A Minibinder Interface on a Conserved Pyrobaculum Protein

The target is a Pyrobaculum protein annotated as conserved within P. aerophilum, and the sequence used may be one domain of it. Its binding site combines nonpolar side chains, mostly from strands and loops, with several arginines and tyrosines.

Target sequence: MRKYVILLGIGGVGKTTLVYRLAGIVNPPAPTKRPGIYRVFAKGEWYYILDVPGQYVNDIVDTVSRIIHIFFDRALLVYDLTRADTLYALYEIAEKLCLYHKCLSAAEIWVVGNKRDLAARLGVEHKPDLSKLNAQRYVKISAIYDPLERLMELLP

Starting minibinder, 69 residues: MTEELRRSLARLKRALEANPDLEIEEETVIADDDEDNAVVILVVRNRRTGKTYYFFVFPDGQIAPLSEQ

Co-folded model of the target and the binder:
Amino acid sequence: MRKYVILLGIGGVGKTTLVYRLAGIVNPPAPTKRPGIYRVFAKGEWYYILDVPGQYVNDIVDTVSRIIHIFFDRALLVYDLTRADTLYALYEIAEKLCLYHKCLSAAEIWVVGNKRDLAARLGVEHKPDLSKLNAQRYVKISAIYDPLERLMELLP
Amino acid sequence: MTEELRRSLARLKRALEANPDLEIEEETVIADDDEDNAVVILVVRNRRTGKTYYFFVFPDGQIAPLSEQ
């Protein structure tokens, strides 16, 4: 069985660290500004993780709009717990993905507050409004320090 | 490549070719050693506006569209 995950968030939130941990990538290539796709075998299933930079939106040219249909098993909206601007960027990303014909089509939308370790050290934590993101769950993680099996719980 | 992916890719290319403003600039197959789990990425440019689109075609035939703002 194949599972599809979309990973959203602006730069600097640790999104890349998270996807590399999940994919088992030890020596990652230099970052690019392009959307990425990562195939992960975990829990007896294949996961396809679409990693979307913050400057990209779900935009459909009229010519192809009738043949395009995308449904994700989970959307992971990632922000940095210590930086309010990364949380506010998620609200903007979610709005832009609802333009034109389709909002983000996902079975579940989870908000991921990353850098739990730093948030604890600084005593700073920005809390999301899940209703503004149509999100069903909020999870706090450390992409760097949490064990892989805990990070794997983000996959549906 | 799965049959579902091949069919969706062919339909997508046909639809893109019907629009003279759109040009397929790149086609990349991410298969490694596992053809049944391959993903295809099309990079498409609108030559009139300069806008770039990415289409990800998945093994179940779904297509994810993205465009740069």

All structures and binding outcomes here come from predicting and scoring complexes, not from measurement. Each candidate is made from the incumbent, the best design so far, and compared with it.

The first candidate combines Y54D, P59D and I63L, and its predicted binding is far weaker. In the incumbent, binder Tyr54 on strand 3 hydrogen-bonds to target Arg34 and lies against Pro35 and Tyr56. The binder's loop residue Pro59 meets target Arg2 and Tyr48, and its Ile63 on strand 4 touches target Ile68. The variant cannot be placed reliably. Trading two rings for small carboxylates probably removes useful packing, but the mutations' effects cannot be separated.

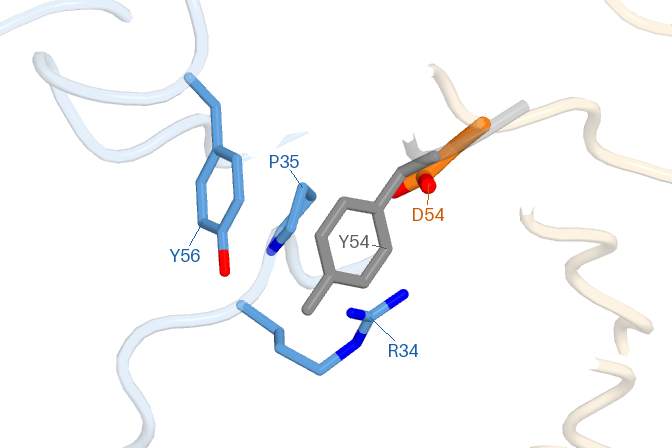
Y54D beside target Arg34, Pro35 and Tyr56, with the old side chain gray, the new one orange and target residues blue. Here and below, any dashes link polar atoms that lie close in one sampled model; the description keeps to bonds found in a majority of the models.

L12Y, in helix 1, is strongly disfavored by the calculation. Binder Leu12 rests against target Val64 and Ile67, and with tyrosine no dependable complex emerges. A rigid ring with a polar tip may fit poorly among these aliphatic side chains.

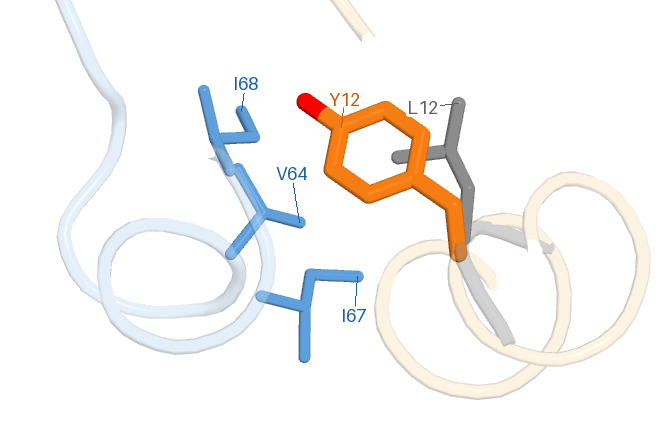
L12Y laid onto the incumbent's pose, with target Val64, Ile67 and Ile68.

With Y54E alone, predicted binding is reduced. Glutamate could in principle pair with target Arg34, but the model finds no convincing arrangement. A complementary charge apparently cannot replace a ring that also covers target Pro35 and Tyr56.

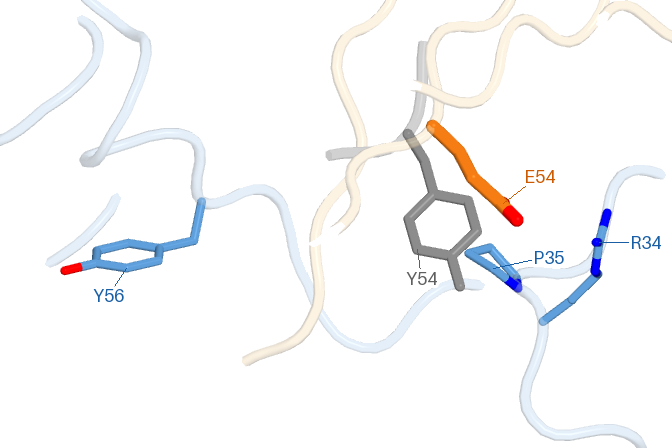
Y54E with target Arg34, Pro35 and Tyr56.

A64L, on strand 4, lowers predicted affinity. Binder Ala64 touches target Ile70, and leucine additionally reaches Leu50 and Phe72. Elsewhere, however, binder Phe55 loses its contact with target Ile68. The added bulk may disturb neighboring packing by more than the new contacts repay.

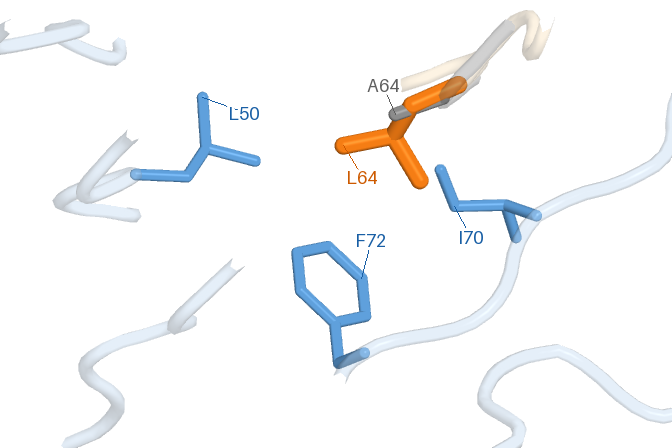
A64L with target Leu50, Ile70 and Phe72.

For F58H, on strand 3, predicted binding is greatly reduced. Binder Phe58 sits among target Tyr4, Ile37, Tyr48 and Ile70, whereas the variant's placement is uncertain. Histidine keeps a ring but introduces polar nitrogens, which are probably costly to bury in this largely hydrophobic patch.

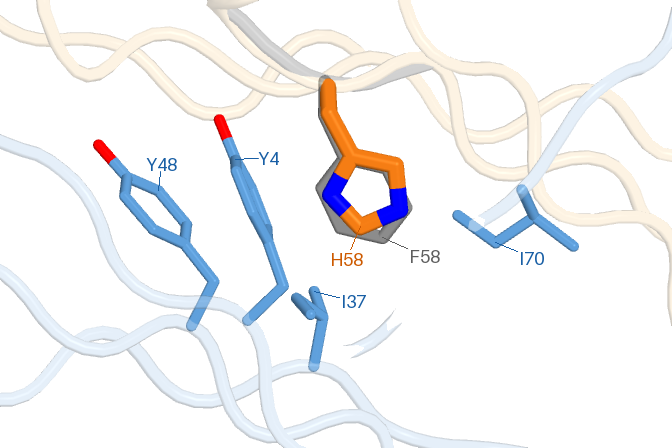
F58H superposed on the incumbent's pose, among target Tyr4, Ile37, Tyr48 and Ile70.

The loop mutation N37V is computed to be highly unfavorable. Binder Asn37 hydrogen-bonds to target Arg2 and Tyr48 through its side chain, and to Arg39 and Tyr48 through its backbone. Valine's side chain cannot form such bonds, and its branching may strain the loop. Either could explain why no reliable complex is obtained.

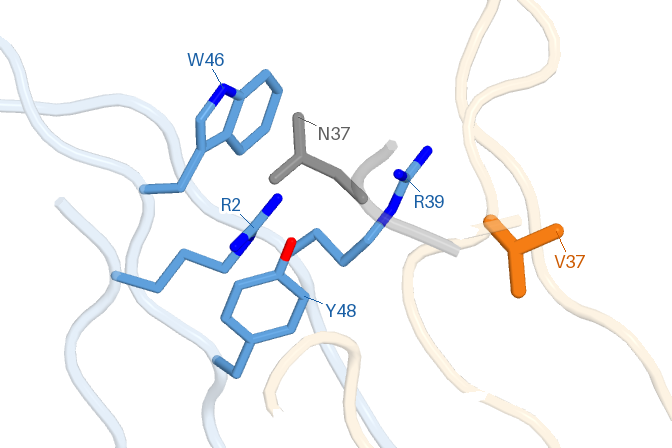
N37V overlaid on the incumbent's pose, with target Arg2, Arg39, Trp46 and Tyr48.

Predicted affinity is much lower with L66E, on strand 4. Binder Leu66 lies against target Pro35, Leu50 and Val52, none of which offers a carboxylate a charged partner. The variant has no well-defined binding mode, plausibly because glutamate would have to shed water to occupy this surface.

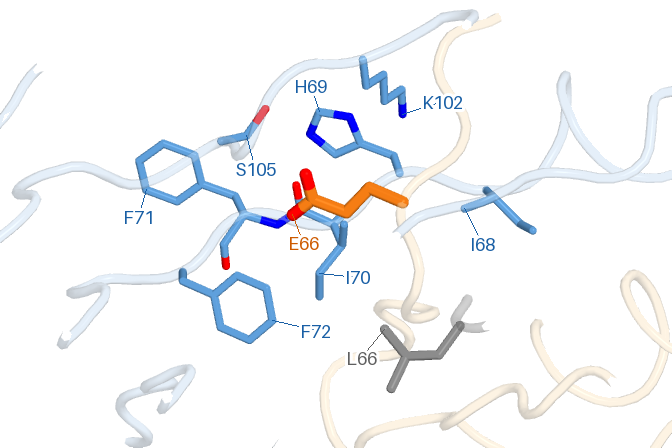
L66E laid onto the incumbent's pose, with target residues including Ile68, His69, Ile70, Phe71 and Phe72.

Y54N makes predicted binding much weaker, and the complex is again unresolved. Asparagine can hydrogen-bond but is probably too small to span target Arg34, Pro35 and Tyr56. Since neutral and acidic replacements both lose ground, the missing aromatic surface is a likelier cause than charge.

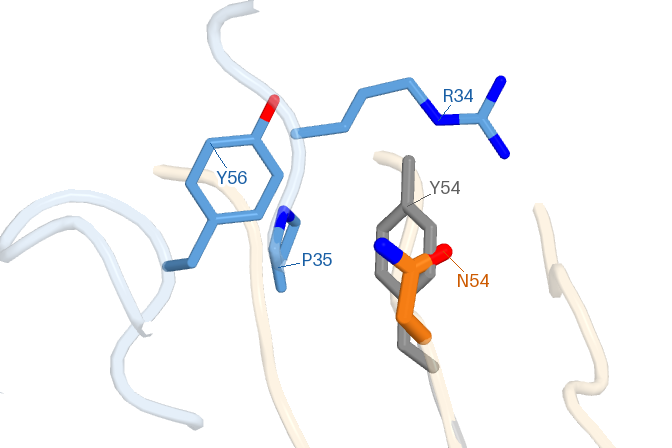
Y54N with target Arg34, Pro35 and Tyr56.

Together, R11L, A38V and F55Y are heavily disfavored by the calculation. Binder Arg11 in helix 1 contacts target Ile67, binder Ala38 in a loop only grazes target Arg39, and binder Phe55 on strand 3 meets target Val64 and Ile68. Burying a new hydroxyl against the latter pair could be costly, but without a trustworthy structure or separate variants the cause remains open.

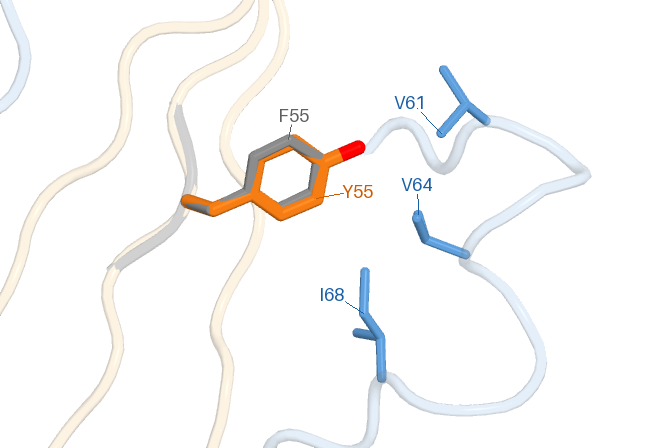
F55Y superposed on the incumbent's pose, with target Val61, Val64 and Ile68.

A64P reduces predicted binding. Alanine sits against target Ile70, while the proline variant cannot be positioned with confidence. Proline lacks a backbone NH and restricts backbone angles, so it may distort binder strand 4. The starting design remains the incumbent.

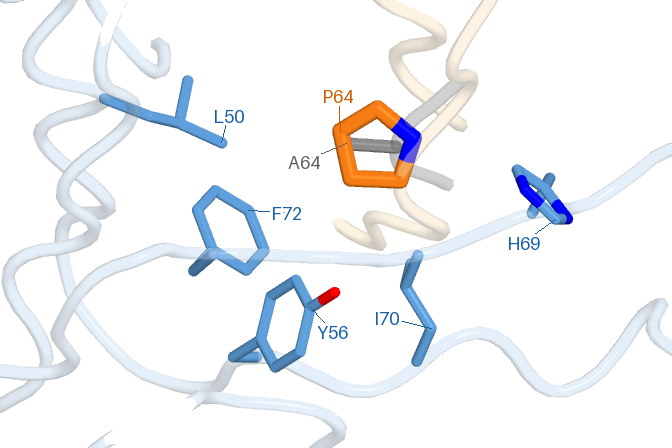
A64P with target Leu50, Tyr56, His69, Ile70 and Phe72.

The next candidate combines I30Q, N37Q and Y54W, and predicted binding is improved. On binder strand 1, Ile30 only brushes target Ile37 and Arg39, whereas Gln30 hydrogen-bonds to the Ile37 backbone and uses its own backbone to bond with Arg39. Binder Gln37 keeps the amide's bonds to target Arg2 and Tyr48, and now leans on Trp46. Binder Trp54 gives up the hydrogen bond to target Arg34 but still covers Arg34, Pro35 and Tyr56, consistent with the ring mattering more than the hydroxyl. No single mutation can be credited, and all three pass into the new incumbent.

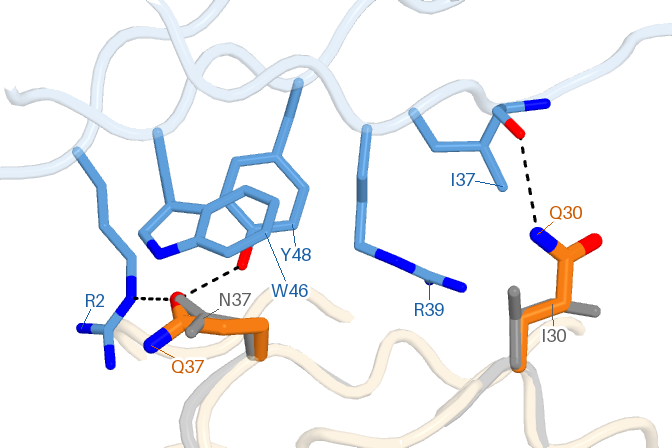
N37Q and I30Q with target Arg2, Ile37, Arg39, Trp46 and Tyr48.

On this background, F58M gives higher predicted affinity and is carried forward. Binder Met58 retains the contacts with target Tyr4, Ile37 and Ile70 but loses Tyr48, while binder Phe56 gains a contact with target Gly36. Unlike histidine, methionine keeps the position nonpolar, and its flexibility may let the strand settle more closely.

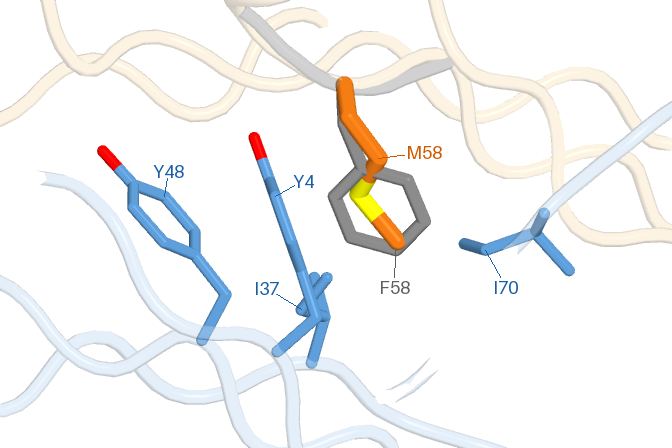
F58M with target Tyr4, Ile37, Tyr48 and Ile70.

P65G, on strand 4, is favored by the calculation and joins the incumbent. Binder Pro65 contacts target Ile60 and Ile68, whereas glycine scarcely reaches them or Asn58. Binder Leu12 also loses target Ile67, so packing does not explain the gain. The side chain of binder Ser67, however, acquires a hydrogen bond to the backbone of target Val57, suggesting that the freer strand aligns better with this target loop.

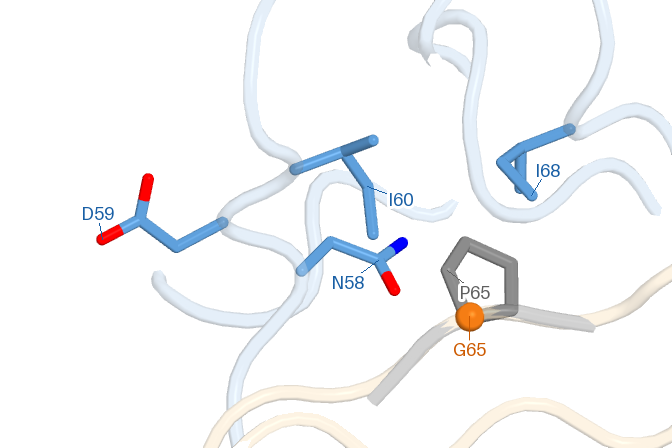
P65G with target Asn58, Asp59, Ile60 and Ile68.

S67A, further along strand 4, leaves predicted binding essentially unchanged. Alanine loses the hydroxyl's bond to target Val57 but preserves the backbone-to-backbone bond with that residue and the contact with Asp59. The hydroxyl thus appears dispensable, and is unlikely by itself to explain the effect of P65G. The incumbent keeps serine.

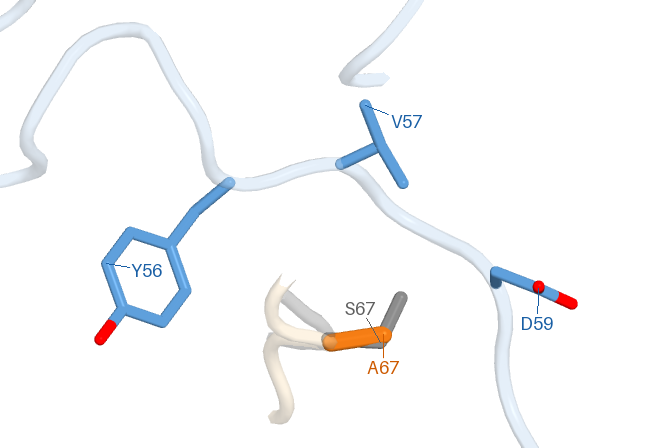
S67A with target Tyr56, Val57 and Asp59.

With L12M, predicted affinity is about the same, and the mutation is not retained. Binder Leu12 now touches only target Val64, while methionine extends to Ile67 and Ile68 as well. The position seems to tolerate a flexible nonpolar chain better than it did tyrosine, although the wider reach brings no evident benefit.

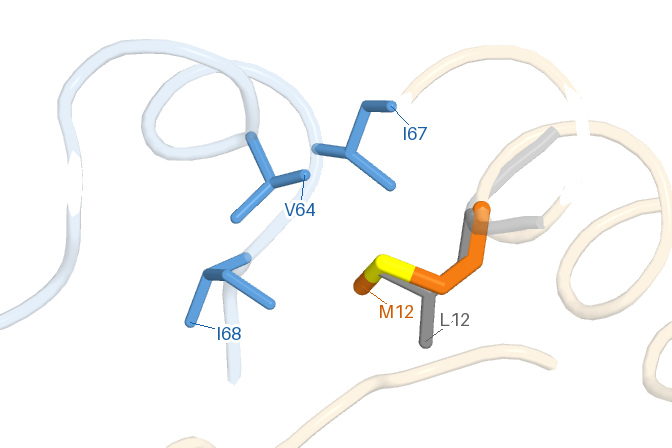
L12M with target Val64, Ile67 and Ile68.

The combination of E26I, K51I and F56R is computed to be very unfavorable. It removes the salt bridges from binder Glu26 on strand 1 to target Arg34 and from binder Lys51 on strand 3 to target Asp59. It also places a charge where binder Phe56 covers target Pro35, Gly36, Ile37 and Leu50. No credible complex results, and any of these changes could be responsible.

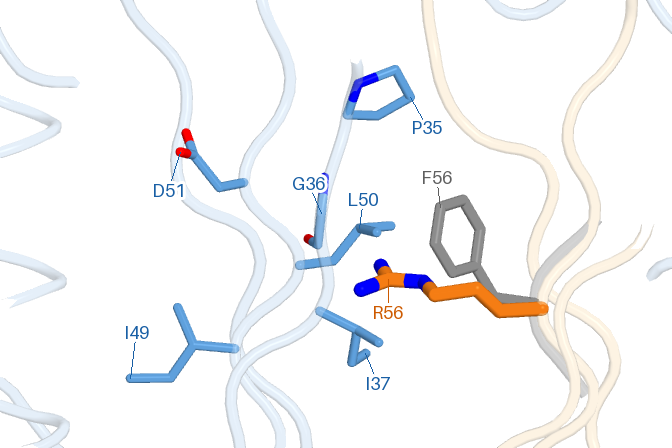
F56R overlaid on the incumbent's pose, with target residues including Pro35, Gly36, Ile37 and Leu50.

The best design overall carries I30Q, N37Q, Y54W, F58M and P65G. Its interface is modelled with confidence, and its predicted binding is far stronger than that of the starting design.

Final sequence: MTEELRRSLARLKRALEANPDLEIEEETVQADDDEDQAVVILVVRNRRTGKTYWFFVMPDGQIAGLSEQ

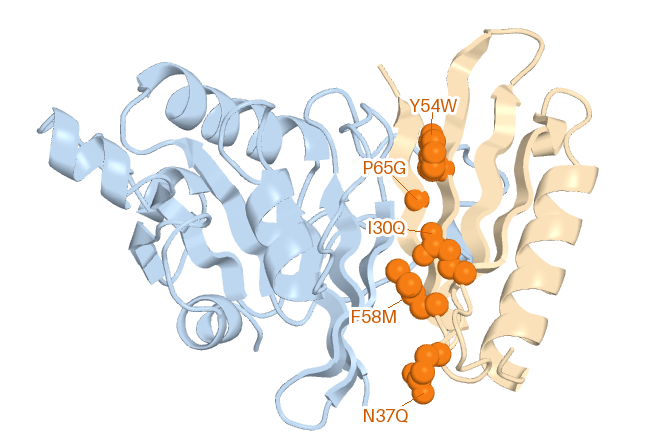
The whole final complex, with the target pale blue, the binder pale orange and side chains that differ from the start as orange spheres.

The predictions favor a binder whose strands 3 and 4 present a hydrophobic face. Binder position 54 suits a large aromatic over target Arg34, Pro35 and Tyr56. Position 58 suits a nonpolar side chain, with methionine preferred among those tried, and position 66 favors leucine over a charge. Strand 4 does best with small residues at 64 and 65, alanine and glycine respectively, while helix position 12 accepts leucine or methionine against target Val64. Binder Phe55 and Phe56 complete this face, although neither is tested alone.

Around that face, the calculations favor an amide at binder position 37 to engage target Arg2 and Tyr48. The best design also has Gln30 bonded to the target backbone and salt bridges from Glu26 and Lys51, whose individual contributions remain uncertain. The changes to avoid, by these predictions, are small polar or acidic replacements for the ring at 54, polarity at 58, negative charge at 66, valine at 37, tyrosine at 12, and bulk or proline at 64.